# Design review: a nanobody against an AlpA family phage regulatory protein

One isoleucine on a target helix lies where all three CDR loops of the starting nanobody meet. The target is a bacterial AlpA family phage regulatory protein, and the site spans that helical face and a neighbouring loop containing lysine, proline and isoleucine.

Target sequence: MSELRLYRLADIIGDKKQGIKPIIPVGRSSWYRGVQDGRYPKPVMLTKATPAWRSDEIDALIEKVSQESAAQR

Starting nanobody (VHH): DVQLQESGGGLVQAGGSLRLSCAASGSIDDLANIGWWRQAPGKEREFVARINSHGRPRLADSVKGRFTISIDSAENTLALQMNRLKPEDTAVYYCFALLRPFYWGQGTQVTVSS

This is the structural model for those sequences.
């Protein structure tokens, strides 16, 4: 298991201005829609206005989507 | 469209080493995640290793300490270094990439004899 980190939104979906490549290549609206729909992990709130996501939950999301892709082959 | 082509599979004795490569038709540095899954006969495909766009690797517990995943940006390839191979590592190894949509390679056979 990799060490647990907290990702901010820019770490997940990328930010061209900051030169941050996406881990999950979706837009901001799509990301939050997925969070609301339960398709993507809910954030941990560092403050009432500062969401962050656990890296282990992002890793689990990537594995889940990969498994679904493998099953559909 | 991204094309993925695996190479480096083969027959090796237990305890030996093998290095797999996956060549991508587009720039490998533009992929969000790239990695390896494997499938043994009669089993479901299982995760082996991946590396994300920030360079952070993740390996399955069954291969930790034995396998290493890396990207060679100059060669535009993904590599899987497999050391201390065991017969249970025998499988077809598939390269995959996460983008929109997912891409899979055709697979390369790895056979580990006891």
């Amino acid at each position: 298991m990799s060490e647990l980190r907290l990702y901010r939104l820019a770490d997940i979906i990328g930010d061209k201005k900051q030169g941050i490549k996406p881990i999950i290549p979706v837009g901001r609206s799509s990301w939050y829609r997925g969070v609301q729909d339960g398709r993507y992990p809910k954030p941990v709130m560092l403050t009432k206005a500062t969401p962050a996501w656990r890296s282990d939950e992002i890793d689990a999301l990537i594995e889940k989507v990969s498994q679904e892709s493998a099953a559909q082959r | 469209d991204v094309q993925l082509q695996e190479s480096g599979g083969g027959l090796v004795q237990a305890g030996g080493s093998l290095r797999l490569s996956c060549a991508a038709s587009g720039s490998i540095d533009d992929l969000a995640n790239i990695g390896w899954w494997r499938q043994a006969p009669g089993k479901e495909r299982e995760f082996v290793a991946r590396i994300n766009s920030h360079g952070r690797p993740r390996l399955a517990d069954s291969v930790k300490g034995r396998f290493t995943i890396s990207i060679d940006s100059a060669e535009n390839t993904l590599a899987l270094q497999m050391n201390r191979l065991k017969p249970e590592d025998t499988a077809v190894y598939y390269c995959f990439a996460l983008l929109r949509p997912f891409y899979w390679g055709q697979g390369t056979q790895v056979t580990v004899s006891s």

Every structure and effect described here comes from computational prediction, and none has been confirmed by experiment. Residues are numbered sequentially along each chain, without an antibody numbering scheme.

The isoleucine is target Ile62, flanked by the acidic Asp59 and Glu63 and followed by Val65, Ser66, Gln67 and Ser69. The target loop includes Lys21, Pro22, Ile23 and Pro25. All mutations are in the binder. Each mutant is made from and compared with the baseline, meaning the best design up to that point.

## CDR3 and CDR2 across the target loop and helix

The first mutation, p.Arg100Asp, reverses the charge of a CDR3 residue that rests on target Pro25 and hydrogen-bonds to its backbone. Predicted binding is essentially unchanged, and the starting design remains the baseline. The aspartate still touches Pro25 without the hydrogen bond, and binder Leu99 gains contact with target Val65. Either the bond and positive charge matter little, or the new packing offsets their loss.

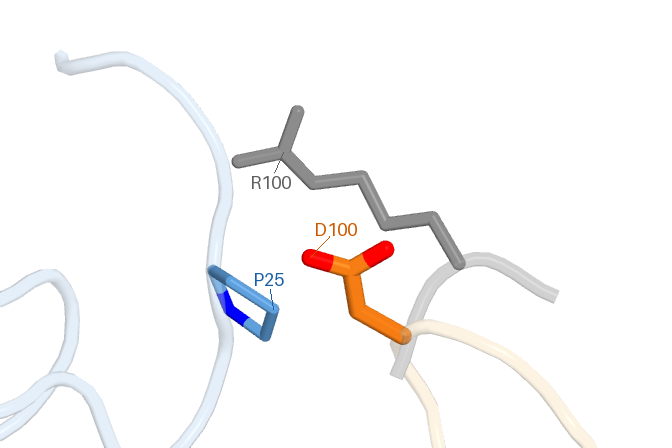
Close-up of p.Arg100Asp beside target Pro25, with the old side chain in gray, the new one in orange and the target in blue. Dashes in these pictures mark polar contacts in a single prediction; the description keeps to bonds found in a majority of the models.

In CDR2, p.Arg58Ser shortens a side chain that lies against target Asp59 and forms a salt bridge with Glu63. Predicted binding is greatly reduced, so arginine stays. The model cannot place this mutant reliably. A small, neutral serine probably lacks both the reach and the charge to engage the acidic pair.

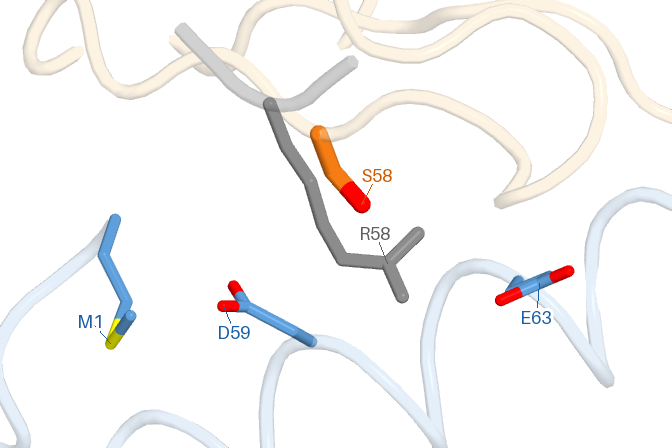
The p.Arg58Ser mutation with target Met1, Asp59 and Glu63.

Binder Phe102, in CDR3, covers target Val65, Ser66 and Ser69, and p.Phe102His gives it a smaller, polar ring. By the model, this mutant is more likely to bind, and it becomes the baseline. The histidine packs only against Ser69 in this structure. Binder His54 gains a hydrogen bond to the backbone of target Asp11, while binder Arg56 loses its bond to target Ser55 and binder Leu98 leaves target Ile62. A polar ring may suit the serine-rich surface, though the contacts give no clear explanation.

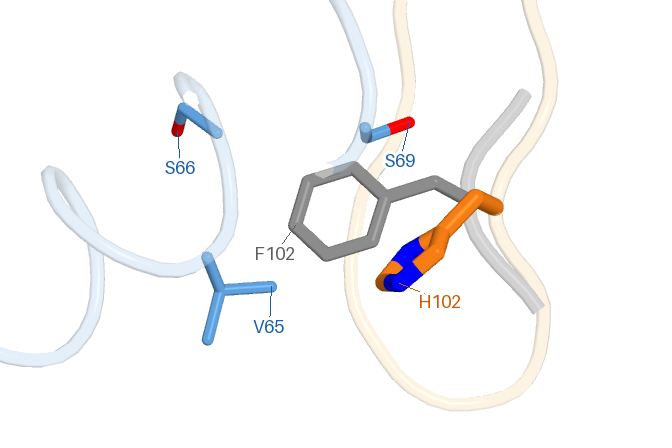
The p.Phe102His mutation with target Val65, Ser66 and Ser69.

## CDR3 and CDR1 around target Pro25

With p.Leu99Lys, a charged side chain replaces a CDR3 leucine that touches target Pro25 and Val65. Predicted binding is reduced, and the baseline stands. The lysine only grazes Pro25 and misses Val65. Other contacts shift both ways: binder Ala32 reaches target Ile23, for example, while binder Trp37 loses target Ala70. The loss of the leucine's hydrophobic packing is a plausible cause.

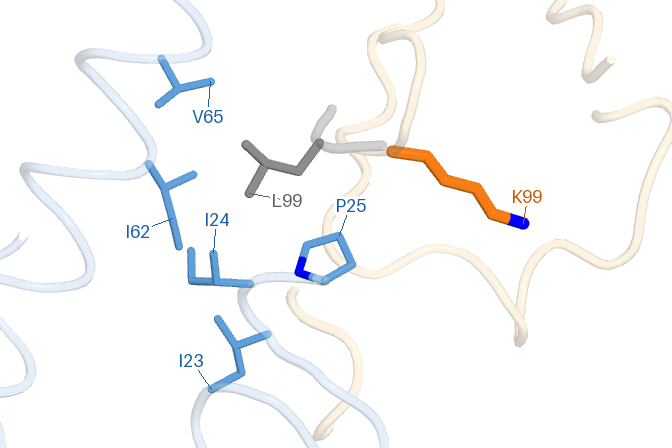
The p.Leu99Lys mutation with target Ile23, Ile24, Pro25, Ile62 and Val65.

The next mutant combines p.Asn33Gln, p.Pro57Thr and p.Leu99Lys. Binder Asn33, in CDR1, hydrogen-bonds to the backbone of target Ile23 and touches Ile62. Binder Pro57, in CDR2, has no consistent partner in this baseline, and binder Leu99 lies against target Pro25 and Val65. Predicted binding is improved, and all three mutations are carried forward.

The glutamine keeps the asparagine's contacts, the threonine finds no consistent partner, and the lysine again only brushes Pro25. Elsewhere, binder Asp30 gains a salt bridge with target Lys21, binder Ala32 meets target Ile23, and the backbone of binder Arg45 bonds to target Gln67. Binder His54, Arg56 and Leu98 give up contacts with target Asp11, Glu3 and Ser66, respectively. Since p.Leu99Lys alone is unfavorable, the gain presumably depends on one or both of its companions, but their roles cannot be separated.

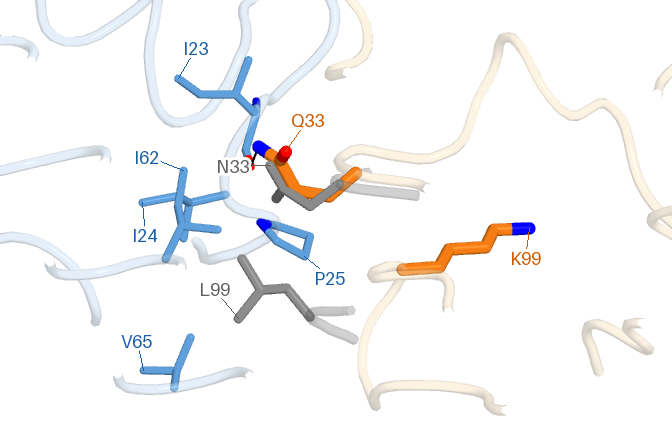
The p.Asn33Gln and p.Leu99Lys mutations with target Ile23, Ile24, Pro25, Ile62 and Val65.

In CDR1, p.Ala32Gly removes the methyl group of an alanine nestled against target Ile23 and Pro25. The mutant is far less likely to bind, by the model, and is set aside. No dependable bound arrangement emerges. Glycine offers less nonpolar surface and allows more backbone motion, and either could loosen the fit against the target loop.

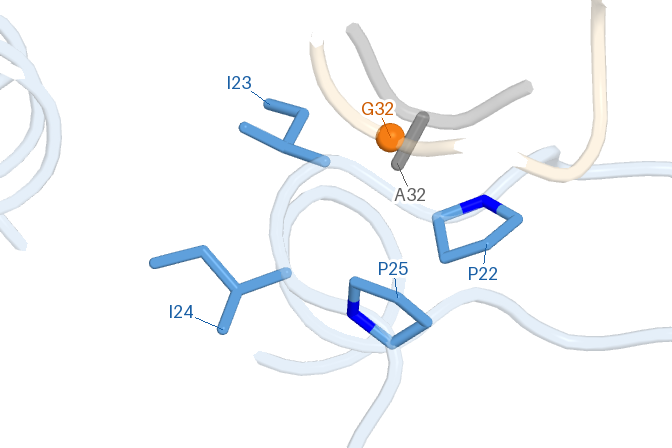
The p.Ala32Gly mutation with target Pro22, Ile23, Ile24 and Pro25.

## CDR3 at the serines of the target helix

In the current baseline, binder His102 touches target Val65, Ser66 and Ser69 and hydrogen-bonds to Ser66. The mutation p.His102Phe restores the starting ring. Predicted binding is reduced, so histidine is retained. Phenylalanine covers the same residues but cannot make the side-chain hydrogen bond, which suggests that this patch rewards polarity as well as packing.

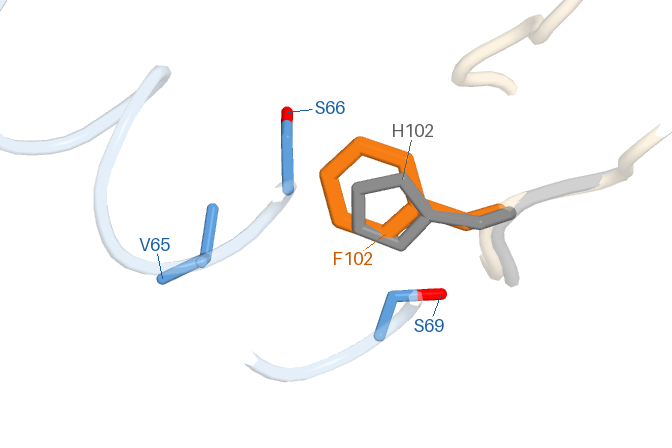
The p.His102Phe mutation with target Val65, Ser66 and Ser69.

Another mutant joins p.His54Lys, p.Leu98Val and p.His102Gln. Binder His54, in CDR2, touches target Asp11 and Ile23 and bonds to the backbone of Lys21. Binder Leu98 rests on target Pro25, and binder His102 has the helix contacts just described. Together the mutations sharply reduce predicted binding, and none is kept. The model gives no trustworthy placement from which to read new contacts. Separate parts of the interface change at once, so the loss cannot be assigned to any one mutation.

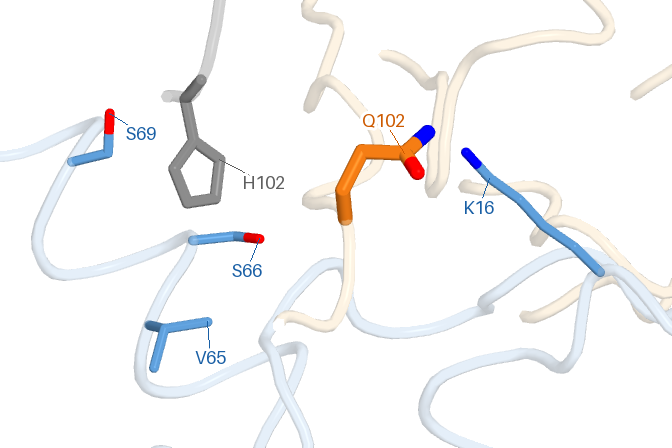
The p.His102Gln mutation, laid onto the earlier design's pose, with target Lys16, Val65, Ser66 and Ser69.

## CDR2 between the target loop and the acidic pair

Binder Ser53 sits against target Lys21 and hydrogen-bonds to the backbone of Pro22, and p.Ser53Gln lengthens it while keeping it polar. By the model, binding becomes much less likely, and serine stays. The mutant has no reliable docked position. A bond from so short a side chain implies a close approach, which may leave no room for glutamine.

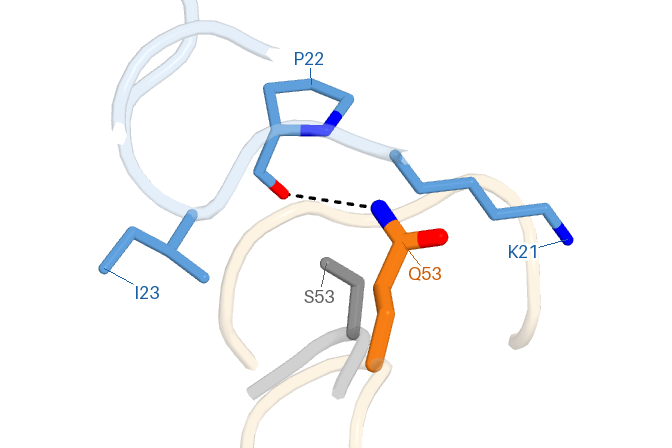
The p.Ser53Gln mutation with target Lys21, Pro22 and Ile23.

The mutation p.Arg58Gly removes a side chain that now lies against both target Asp59 and Glu63 and forms salt bridges with them. Predicted binding is greatly reduced, leaving the baseline as it is. As with serine here, the model settles on no convincing complex. Both results point to the lost charge pairing, although glycine's flexibility could add to the cost.

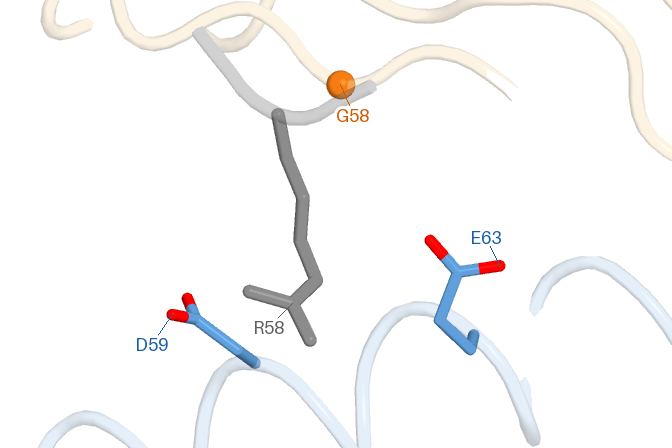
The p.Arg58Gly mutation with target Asp59 and Glu63.

## The CDR3 turn and the base of CDR2

In CDR3, p.Pro101Ser replaces a proline that makes no persistent contact with the target. Predicted binding is improved, and this mutant becomes the baseline. The serine makes no persistent contact either. Binder Asp30 loses its salt bridge with target Lys21, and binder Arg100 loses its packing against target Pro25. These contacts do not explain the gain, though releasing proline's backbone constraint might let CDR3 settle more comfortably.

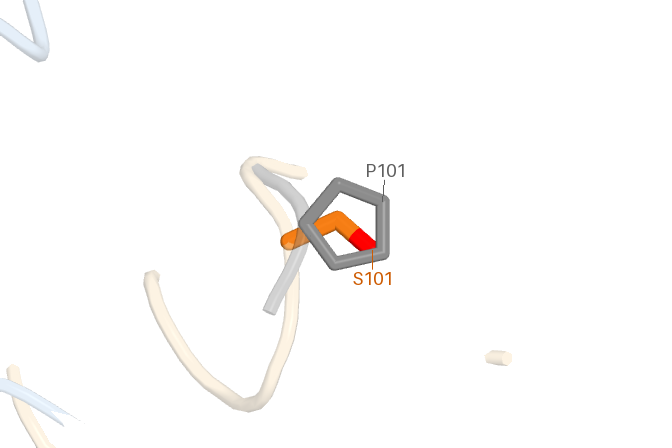
The p.Pro101Ser mutation, with no target residue close enough to be drawn.

Binder Arg50, at the base of CDR2, forms salt bridges with target Asp59 and Glu63 and leans on Ile62 and Glu63. The mutation p.Arg50Lys exchanges one positive side chain for another. The result is far less likely to bind, by the model, and is dropped. It cannot be positioned with confidence. Charge alone appears insufficient: arginine's broad guanidinium group can bridge neighbouring carboxylates in a way that lysine's single amine may not.

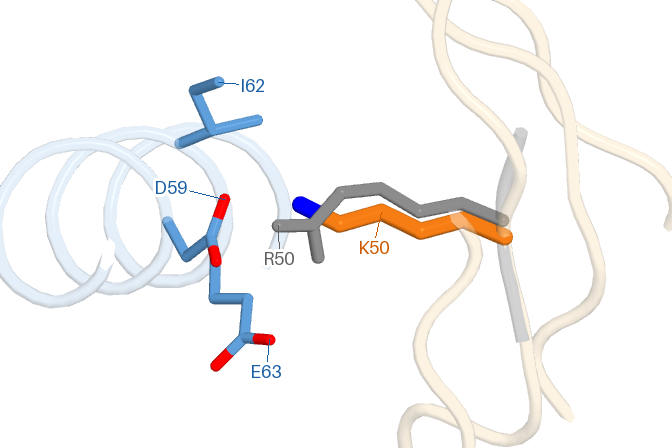
The p.Arg50Lys mutation with target Asp59, Ile62 and Glu63.

The same exchange in CDR3, p.Arg100Lys, alters an arginine that now only skims target Pro25. Predicted binding stays about level, and the baseline keeps arginine. Lysine makes an equally faint contact. Together with the earlier aspartate, this suggests that the target asks little of this side chain.

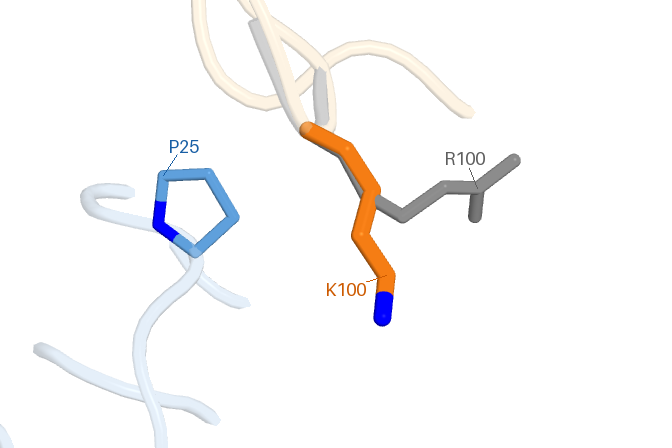
The p.Arg100Lys mutation with target Pro25.

## Contacts across all three CDRs

The mutations p.Gln33Asn, p.Thr57Lys and p.His102Phe come together. Binder Gln33 bonds to the backbone of target Ile23 and touches Ile62, while binder Thr57 has no regular partner. Binder His102 covers target Val65, Ser66 and Ser69, with a hydrogen bond to Ser66. Predicted binding is reduced, and the set is not adopted.

The asparagine preserves the glutamine's contacts, the lysine's backbone bonds to target Ser2, and the phenylalanine packs without the Ser66 bond. Binder Arg50 gains a bond to the backbone of target Asp59, and binder Arg56 trades packing against target Arg5 for a salt bridge with Asp59. Because p.His102Phe is unfavorable alone in an earlier baseline, it probably contributes, while the effects of the other two remain unresolved.

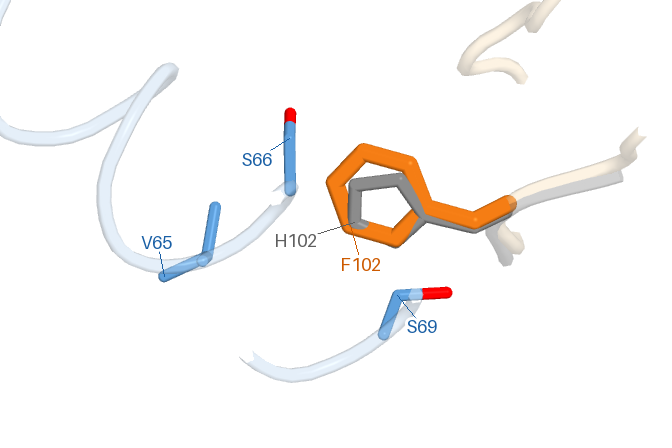
The p.His102Phe mutation from this combination, with target Val65, Ser66 and Ser69.

## Side chains facing target Pro25 and Ile62

In CDR3, p.Leu98Gly removes the leucine side chain resting on target Pro25. Predicted binding is much reduced, so leucine remains. The model finds no well-defined complex. Lost hydrophobic contact and a more mobile CDR3 are both reasonable explanations.

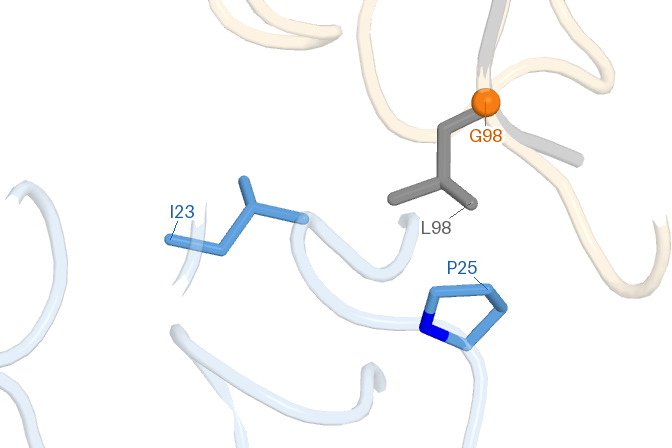
The p.Leu98Gly mutation, laid onto the earlier design's pose, with target Ile23 and Pro25.

With p.Arg50Leu, a nonpolar side chain replaces the arginine that pairs with target Asp59 and Glu63 and touches Ile62. By the model, this mutant is far less likely to bind, and the baseline holds. Leucine keeps the Ile62 contact but neither salt bridge. Among other shifts, binder Arg56 pairs with target Asp59 and binder Arg45 loses its backbone bond to target Gln67. Neither hydrophobic packing nor a salt bridge from elsewhere seems able to stand in for this arginine.

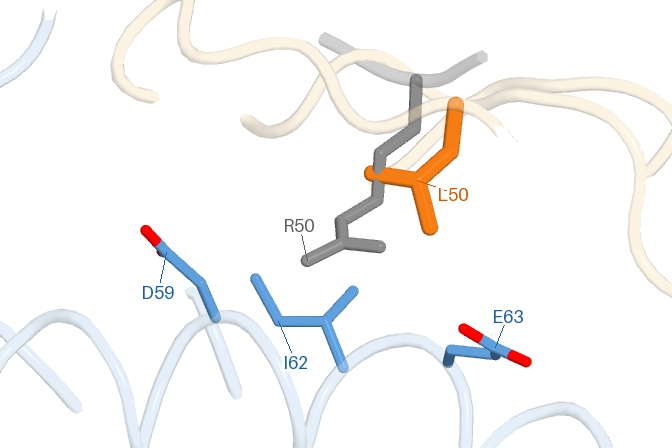
The p.Arg50Leu mutation with target Asp59, Ile62 and Glu63.

The mutation p.Leu98Phe puts an aromatic ring where the binder's leucine meets target Pro25. Predicted binding is reduced, and the mutation is not carried forward. Phenylalanine still touches Pro25, so the contacts do not account for the difference. Given the larger loss with glycine, the position seems to need hydrophobic bulk, with leucine's shape fitting better than a rigid ring.

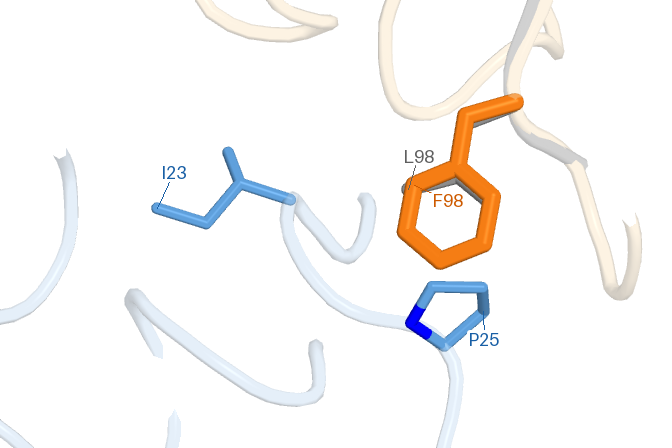
The p.Leu98Phe mutation with target Ile23 and Pro25.

In p.Arg50His, a shorter, mostly neutral ring replaces the arginine spanning target Asp59, Ile62 and Glu63. The mutant is less likely to bind, by the model, and arginine is kept. Histidine touches Ile62 and forms no salt bridge. Among the surrounding changes, binder Trp37 and Arg56 gain packing against target Glu63 and Asp59, respectively, and binder His54 bonds to the backbone of target Asp11. Losing the salt bridges probably explains the decline, and these new contacts may be why it is milder than with lysine or leucine.

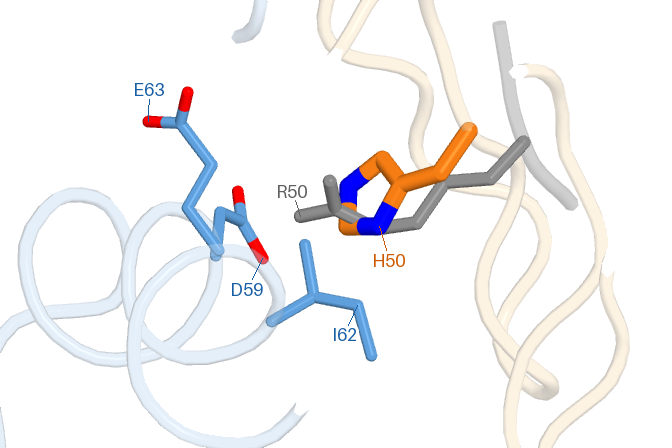
The p.Arg50His mutation with target Asp59, Ile62 and Glu63.

## The CDR2 tip beside target Lys21

The mutation p.Ser53Asp places a negative charge where the binder's serine touches target Lys21 and bonds to the backbone of Pro22. Predicted binding is greatly reduced, and serine is retained. No credible bound structure results, despite the nearby positive lysine. Aspartate and glutamine are both larger than serine, so crowding fits both results, and a charged aspartate also cannot donate a hydrogen bond as the hydroxyl can.

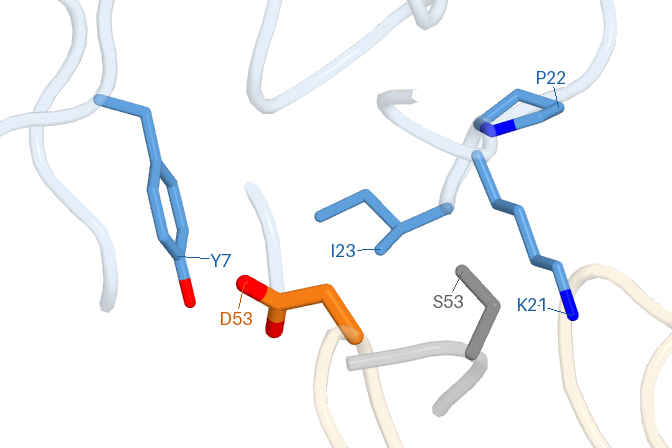
The p.Ser53Asp mutation, laid onto the earlier design's pose, with target Tyr7, Lys21, Pro22 and Ile23.

## The whole interface

The best design overall carries p.Asn33Gln, p.Pro57Thr, p.Leu99Lys, p.Pro101Ser and p.Phe102His. Its predicted binding is greatly improved over the start, and its interface is modelled with confidence.

Final nanobody: DVQLQESGGGLVQAGGSLRLSCAASGSIDDLAQIGWWRQAPGKEREFVARINSHGRTRLADSVKGRFTISIDSAENTLALQMNRLKPEDTAVYYCFALKRSHYWGQGTQVTVSS

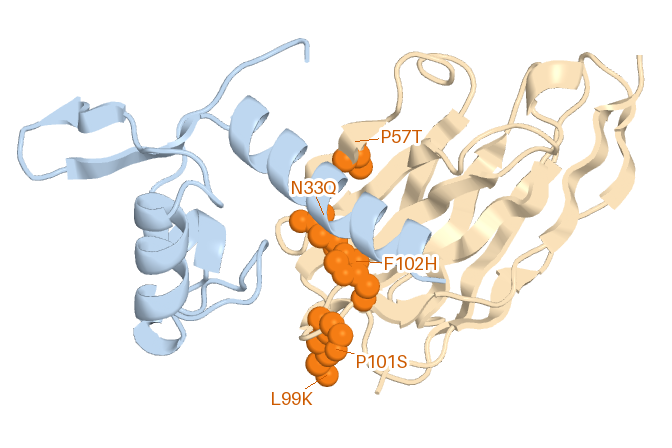
The whole final complex, with the target in pale blue, the binder in pale orange and the side chains that differ from the start as orange spheres.

The predictions favor arginine at binder positions 50 and 58, facing target Asp59 and Glu63. Along the target loop, they favor closely sized binder residues: a small hydroxyl at position 53, alanine at 32 and leucine at 98. At binder position 102, they prefer histidine to phenylalanine, probably because it can both pack and hydrogen-bond at target Ser66.

Binder position 100 tolerates either charge, and serine is favored over proline at 101. Binder Gln33, Thr57 and Lys99 are supported only as a set. The binder's framework residues Trp37, Arg45, Phe47 and Trp104 line the target helix, and its Asp29, His54 and Arg56 also make contacts, but no mutant isolates their contributions.

The predictions argue against glycine at binder positions 32, 58 and 98, larger side chains at 53, and phenylalanine at 98. They also disfavor every tested replacement of the two arginines facing the acidic pair, including a lysine at position 50 that keeps the charge.